# Editing a nanobody against a cystatin-B-like protein from Clarias

The site on this cystatin-B-like protein from the catfish Clarias poses a mixed chemical problem. Hydrophobic side chains on loops and strands lie beside basic residues and backbone groups, so a binder has to cover greasy surface without stranding polar atoms. All structures and outcomes here are computed, not measured.

Target sequence: MASTTVIMFPGMLSSQKDANAAAQQICDKLKFQAEQQAGRKFGIFTAKFYKTHTMGIGIVFIKVHVGGGQYAHLRIYQKQPGDPNPELKGIQYPKTLDDHIVIF

Starting nanobody: QVQLQESGGGLVQAGESLRLSCAASGGTISTYYMGWFRQAPGKEREFVASINWDGSYTYAMDFVKGRFTISRDNSKNTLYLQMNSLKPEDTAVYYCAALDIESLFSTGPLDFYWGQGTQVTVSS

The predicted pose of the binder on its target:
């Protein structure tokens, strides 16, 4: 199956939440970096769901719709809510709607 | 590189208890999220329980909740699993695992390690 990290530590992440304007703003700031890592341009880059680290350490995982039934999962670091310079730390691409957001 | 070695497995009767230990070497685990997994013959490895770096937060799957308790002692660089009220269904190889939480902040793949496994066999 997927990497063992995918199924590990389900208690580290919050329940899945619907994306909001703040999540979309983070994604917009990181779109270019995500495209570089995925190796393609994304005409659609819409945040759909997210999970946060349960201990509040500034790590956020966002599921982003990238068109054509495909999604990307982003691992993002923020120093605080509203951080003007969020950092993309990892990406899983391609993903499907049904793929769970897990720690990677 | 951190290396993990489980111990404390064995053969026991249903209803009895075992305490598993996972000793770390080659580095300290004080910043690591730790967890226990198990794998029964012919089945995929499944998550059992996890604990954060200082022990303030734990999580366990429903199938072991109330029977198994995860804990850690950072001064001994060791993770534990207390298994009470054991059932034949708990028979498996038990693995500890560690995630260096600081790797979440670094670009690229997570820093993640498995132990070697210890056999637990519960007879009826």
């Amino acid at each position: 199956m997927a990497s063992t990290t995918v199924i590990m530590f389900p208690g580290m992440l919050s329940s899945q939440k619907d994306a909001n304007a703040a999540a979309q703003q983070i994604c917009d700031k990181l779109k270019f970096q995500a495209e570089q890592q995925a190796g393609r341009k994304f005409g659609i880059f819409t945040a759909k769901f997210y999970k946060t680290h349960t201990m509040g350490i500034g790590i956020v995982f966002i599921k982003v719709h990238v068109g054509g039934g495909q999604y990307a999962h982003l691992r993002i670091y923020q120093k605080q809510p509203g951080d003007p310079n969020p950092e993309l730390k990892g990406i899983q691409y391609p993903k499907t709607l049904d793929d769970h957001i897990v720690i990677f | 590189q951190v290396q993990l070695q489980e111990s404390g497995g064995g053969l026991v009767q249903a209803g009895e208890s075992l305490r598993l230990s996972c000793a770390a070497s080659g580095g300290t685990i004080s910043t690591y999220y730790m967890g226990w997994f198990r794998q029964a013959p012919g089945k995929e490895r499944e998550f059992v329980a996890s604990i954060n770096w200082d022990g303030s937060y734990t999580y366990a799957m429903d199938f072991v909740k109330g029977r198994f308790t995860i804990s850690r002692d950072n001064s001994k660089n060791t993770l534990y699993l207390q298994m009470n009220s054991l059932k034949p269904e708990d028979t498996a190889v038990y693995y500890c695992a560690a995630l260096d939480i600081e790797s979440l902040f670094s670009t690229g793949p997570l820093d993640f390690y498995w132990g070697q496994g210890t056999q637990v066999t519960v007879s009826s």

Numbering runs sequentially along each chain, not by an antibody scheme. Each variant is built on the best design so far, called the parent, and edited residues always belong to the binder.

## Ala103 and Gly110

When alanine in place of Ser103 and glycine in place of Leu110 enter CDR3, predicted binding is greatly weakened. No reliable pose emerges. Ser103 only grazes target Arg75, whereas Leu110 rests on target Ile103 and Phe104. Losing that hydrophobic cover is a plausible cause, though the edits are not separated.

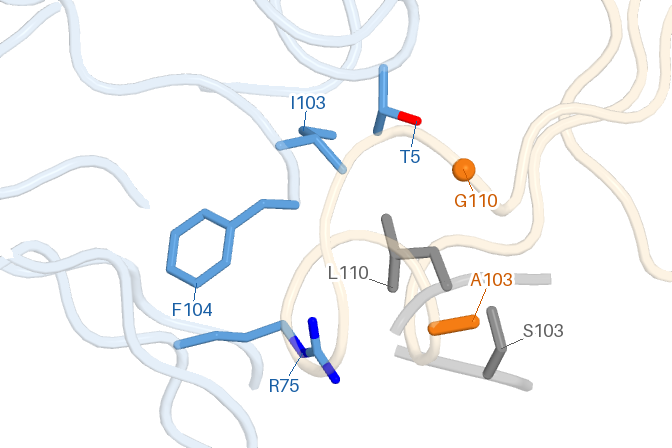
Gly110 and Ala103 laid onto the parent's pose near target Arg75, Ile103 and Phe104, with old side chains gray, new ones orange and target residues blue. Throughout, dashed lines are the polar contacts of just the one model drawn; the text follows the consensus of the predictions, so the two can differ.

## Asp50

The variant with aspartate in place of Ser50 is predicted to be the stronger binder. This CDR2 position keeps its contact with target Phe9 and adds a hydrogen bond to the backbone of target Gly11. The longer carboxylate side chain probably reaches an amide that serine does not. This variant becomes the parent.

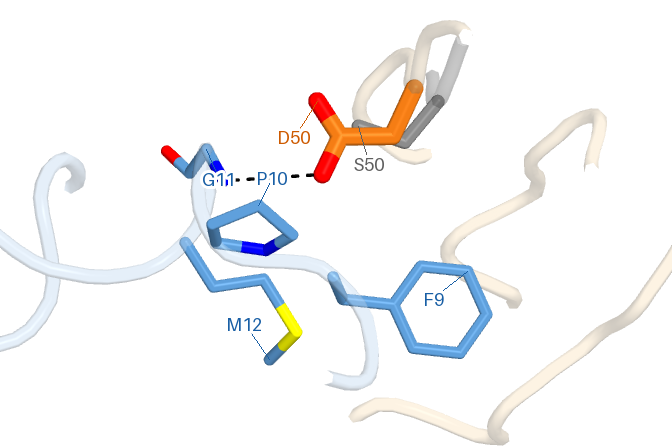
Aspartate in place of Ser50, beside target Phe9 through Met12.

## Asn112

Asparagine in place of Phe112 hurts predicted binding. The CDR3 ring lies against target Met8 and Phe9, while asparagine touches Ile7 instead. A small polar amide seems a poor cover for these nonpolar side chains.

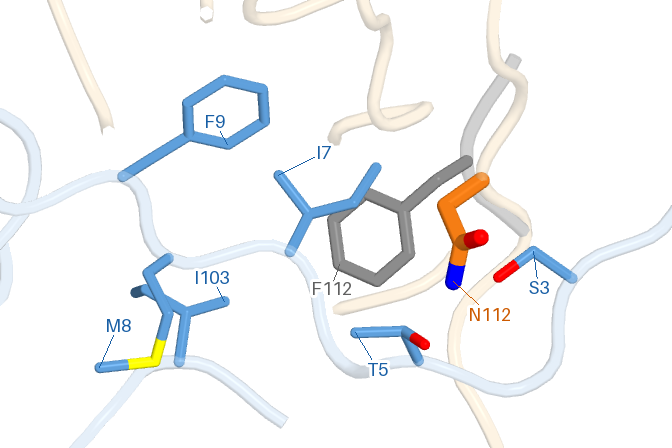
Asparagine in place of Phe112, near target Ile7, Met8 and Phe9.

## Arg59 and Tyr112

With arginine in place of Tyr59 and tyrosine in place of Phe112, computed binding is diminished. Tyr112 preserves the ring's packing and hydrogen-bonds to the backbone of target Ile103. In CDR2, however, Arg59 hardly meets target Pro10 and Gly11, which Tyr59 covers. That loss may outweigh the new bond.

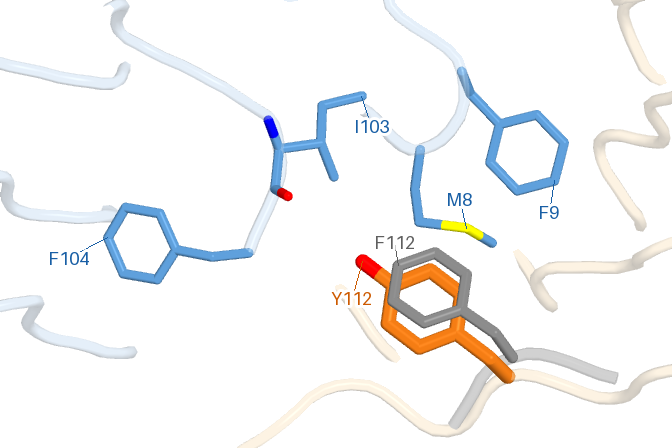
Tyrosine in place of Phe112, near target Met8, Phe9 and Ile103.

## Thr57 and Trp108

Introducing threonine in place of Tyr57 and tryptophan in place of Gly108 sharply weakens predicted binding. Thr57, in CDR2, gives up contact with target Gly11. Trp108, in CDR3, loses the hydrogen bonds that glycine's backbone makes to target Arg75 and Lys89. Its bulk may prevent close approach, although either edit could contribute.

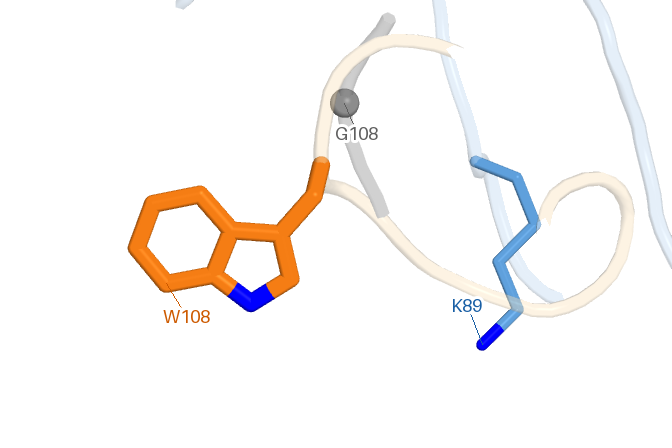
Tryptophan in place of Gly108, near target Lys89.

## Ser50 and Glu108

The variant with serine in place of Asp50 and glutamate in place of Gly108 is predicted to bind far more weakly. The model cannot place it with confidence. Both edits alter hydrogen-bonding positions, one facing target Gly11 and the other target Arg75 and Lys89. Offering an acid to those basic residues does not rescue the pair.

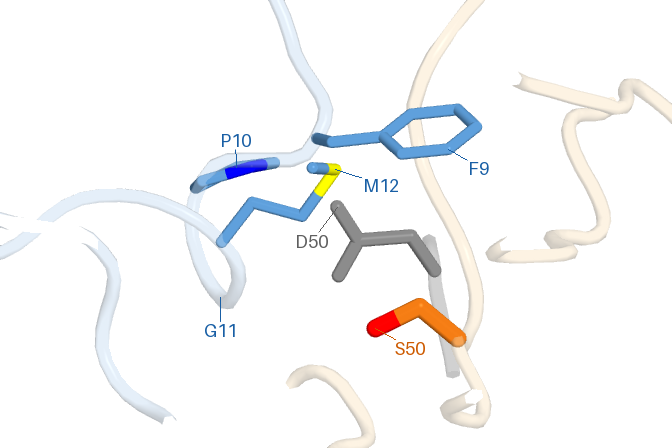
Serine in place of Asp50, beside target Phe9 through Met12.

## Arg103, Gln107 and Ile110

Together, arginine in place of Ser103, glutamine in place of Thr107 and isoleucine in place of Leu110 help predicted binding. Where threonine only brushes the target, Gln107 hydrogen-bonds to the backbone of target Leu88 and lies along Lys89. Ile110 retains target Phe104 but releases Arg75 and Ile103, and binder Arg103 stays peripheral. Binder Trp53 also gains target His53 and Ile57. Glutamine's reach is an attractive explanation, but no edit is isolated. All three carry forward.

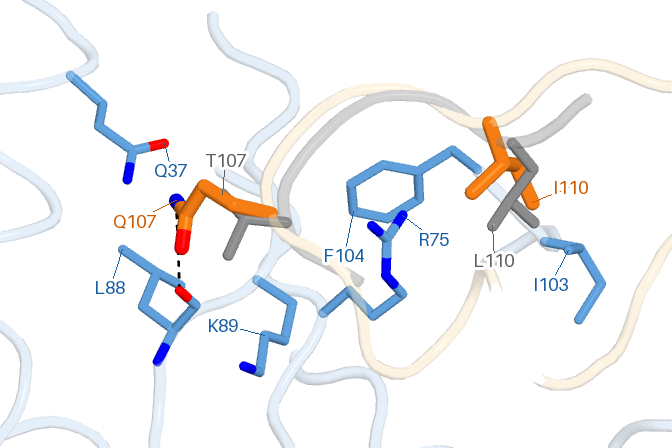
Gln107 and Ile110, with target Arg75, Leu88, Lys89 and Phe104.

## Asn50, Lys98 and Leu105

With asparagine in place of Asp50, lysine in place of Ala98 and leucine in place of Phe105, computed binding is greatly diminished. No dependable pose results. The edits remove the charge near target Gly11, put a long cation near target Phe9, and take away the ring covering target Ile57, Ile59 and Tyr77. Any could be responsible.

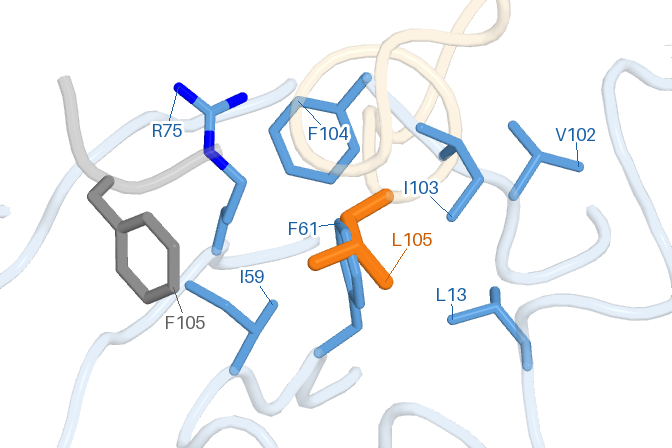
Leucine in place of Phe105, laid onto the parent's pose, with target Ile59, Phe61 and Arg75.

## Ile99 and Asn112

When isoleucine in place of Leu99 and asparagine in place of Phe112 are introduced, predicted binding weakens. Ile99, in CDR3, keeps target Phe9 and trades Met12 for Ile103. Asn112 holds only target Met8, surrendering Phe9 and Ile103. The missing ring may be explanation enough.

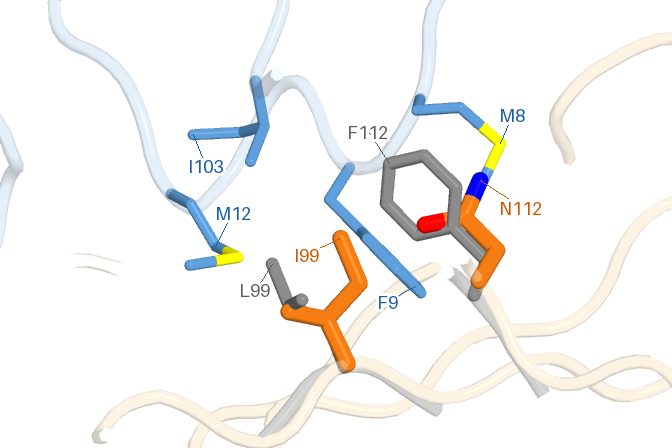
Ile99 and Asn112, near target Met8, Phe9, Met12 and Ile103.

## Ile105

The variant with isoleucine in place of Phe105 is modelled as the weaker binder. It keeps target Ile59, Tyr77 and the backbone bond to Lys89, but no longer reaches Ile57. Binder Gln107 also loses its bond to target Leu88. The patch apparently suits a broad ring better than a compact, branched chain.

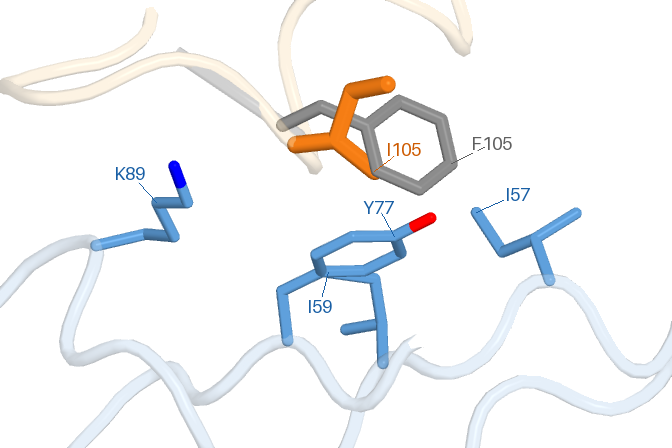
Isoleucine in place of Phe105, with target Ile57, Ile59, Tyr77 and Lys89.

## Ile105 and Asn112

Combining isoleucine in place of Phe105 with asparagine in place of Phe112 badly hurts predicted binding. The pose becomes uncertain. The rings cover separate target patches, around Tyr77 and Phe9, so removing both probably leaves too little to anchor CDR3.

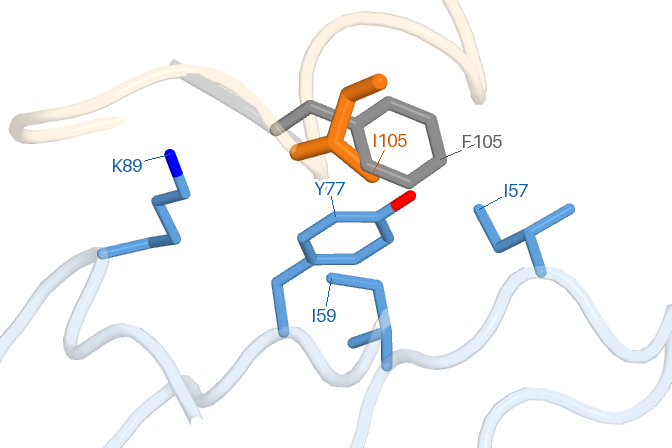
Isoleucine in place of Phe105, near target Ile57, Ile59 and Tyr77.

## Asn112 in the current parent

With only asparagine in place of Phe112, computed binding is diminished. Target Phe9 and Ile103 again lose this contact, and binder Trp53 leaves target His53 and Ile57. The preference for the ring thus holds in two parents.

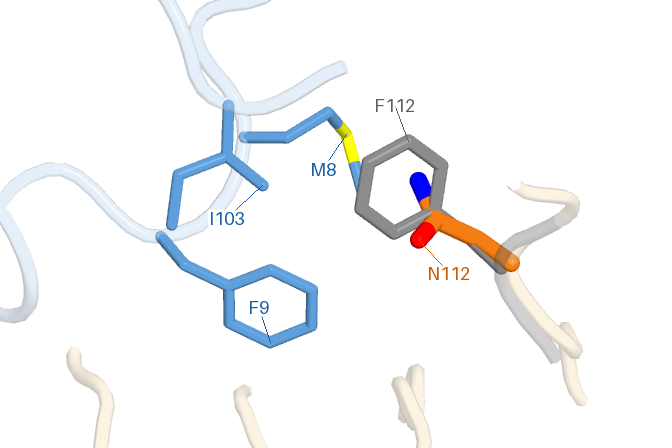
Asparagine in place of Phe112, with target Met8, Phe9 and Ile103.

## Asp97

When aspartate in place of Ala97 is introduced, predicted binding weakens. Alanine, at the base of CDR3, sits just at the edge of target Met8 and Phe9, whereas aspartate presses against Met8. Added contact probably cannot repay the cost of shielding a charge from water beside methionine.

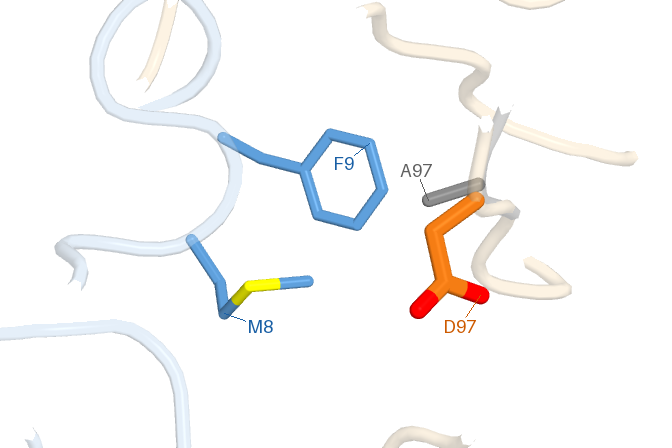
Aspartate in place of Ala97, near target Met8 and Phe9.

## Ser50

The variant with serine in place of Asp50 is predicted to be much the weaker binder. It finds no convincing pose, which supports the importance of the bond to target Gly11. The starting design has a pose with serine here, and the contacts do not explain the difference.

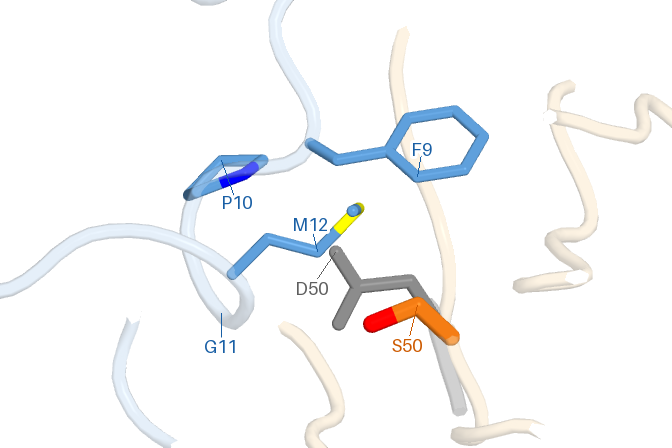
Serine in place of Asp50, near target Phe9 and Gly11.

## Leu33 and Lys103

Leucine in place of Tyr33, with lysine in place of Arg103, helps predicted binding. In CDR1, leucine gives up tyrosine's packing and hydrogen bond with target His53, keeps Met12 and gains Phe9. Binder Asp50 now also packs against target Gly11. Lys103, like arginine, scarcely meets target Arg75. A snugger hydrophobic fit at position 33 is plausible but not isolated. Both edits carry forward.

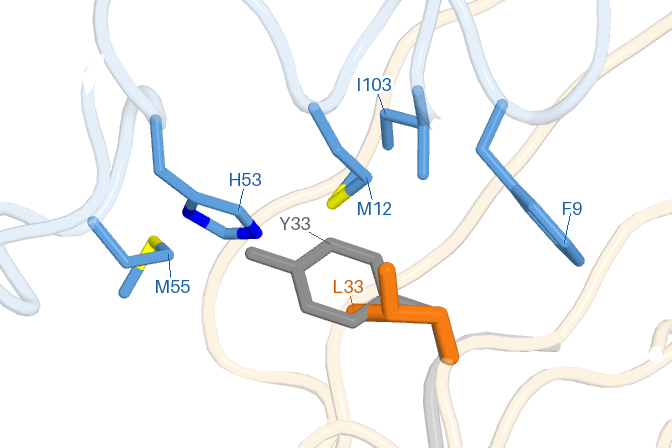
Leucine in place of Tyr33, with target Phe9, Met12 and His53.

## Tyr50

With tyrosine in place of Asp50, computed binding is greatly diminished. No trustworthy pose remains. Aspartate fits against target Phe9, Gly11 and Met12, and a bulky ring probably cannot reproduce its backbone bond there.

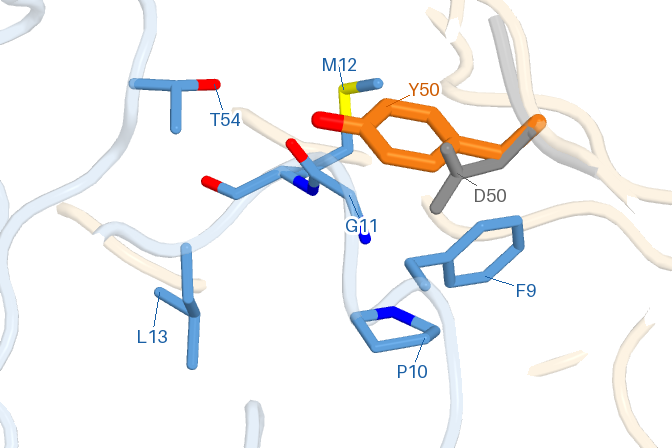
Tyrosine in place of Asp50, laid onto the parent's pose beside target Phe9 through Met12.

## What this target wants

The best design carries Leu33, Asp50, Lys103, Gln107 and Ile110. It has a confidently modelled interface and is predicted to bind far better than the start.

Final nanobody: QVQLQESGGGLVQAGESLRLSCAASGGTISTYLMGWFRQAPGKEREFVADINWDGSYTYAMDFVKGRFTISRDNSKNTLYLQMNSLKPEDTAVYYCAALDIEKLFSQGPIDFYWGQGTQVTVSS

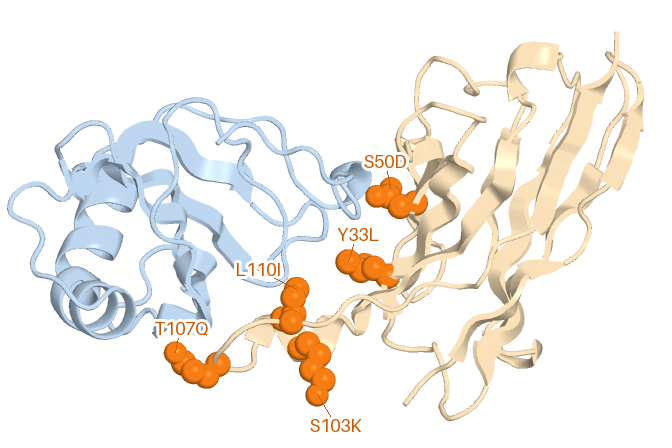
The final complex, with the target pale blue, the binder pale orange and side chains that differ from the start as orange spheres.

The predictions favor hydrophobic cover with precisely placed hydrogen bonds. Single edits give the firmest support to binder Asp50 against the target's Gly11 backbone, Phe105 over target Ile57, Ile59 and Tyr77, and Phe112 over target Met8, Phe9 and Ile103.

Combined edits suggest, less firmly, leucine at binder position 33, tyrosines at 57 and 59, glutamine at 107 and an aliphatic side chain at 110. They also favor keeping Gly108, whose backbone bonds to target Arg75 and Lys89.

The predictions argue against serine or tyrosine at binder position 50, an acid at 97, and smaller replacements for the rings at 105 and 112.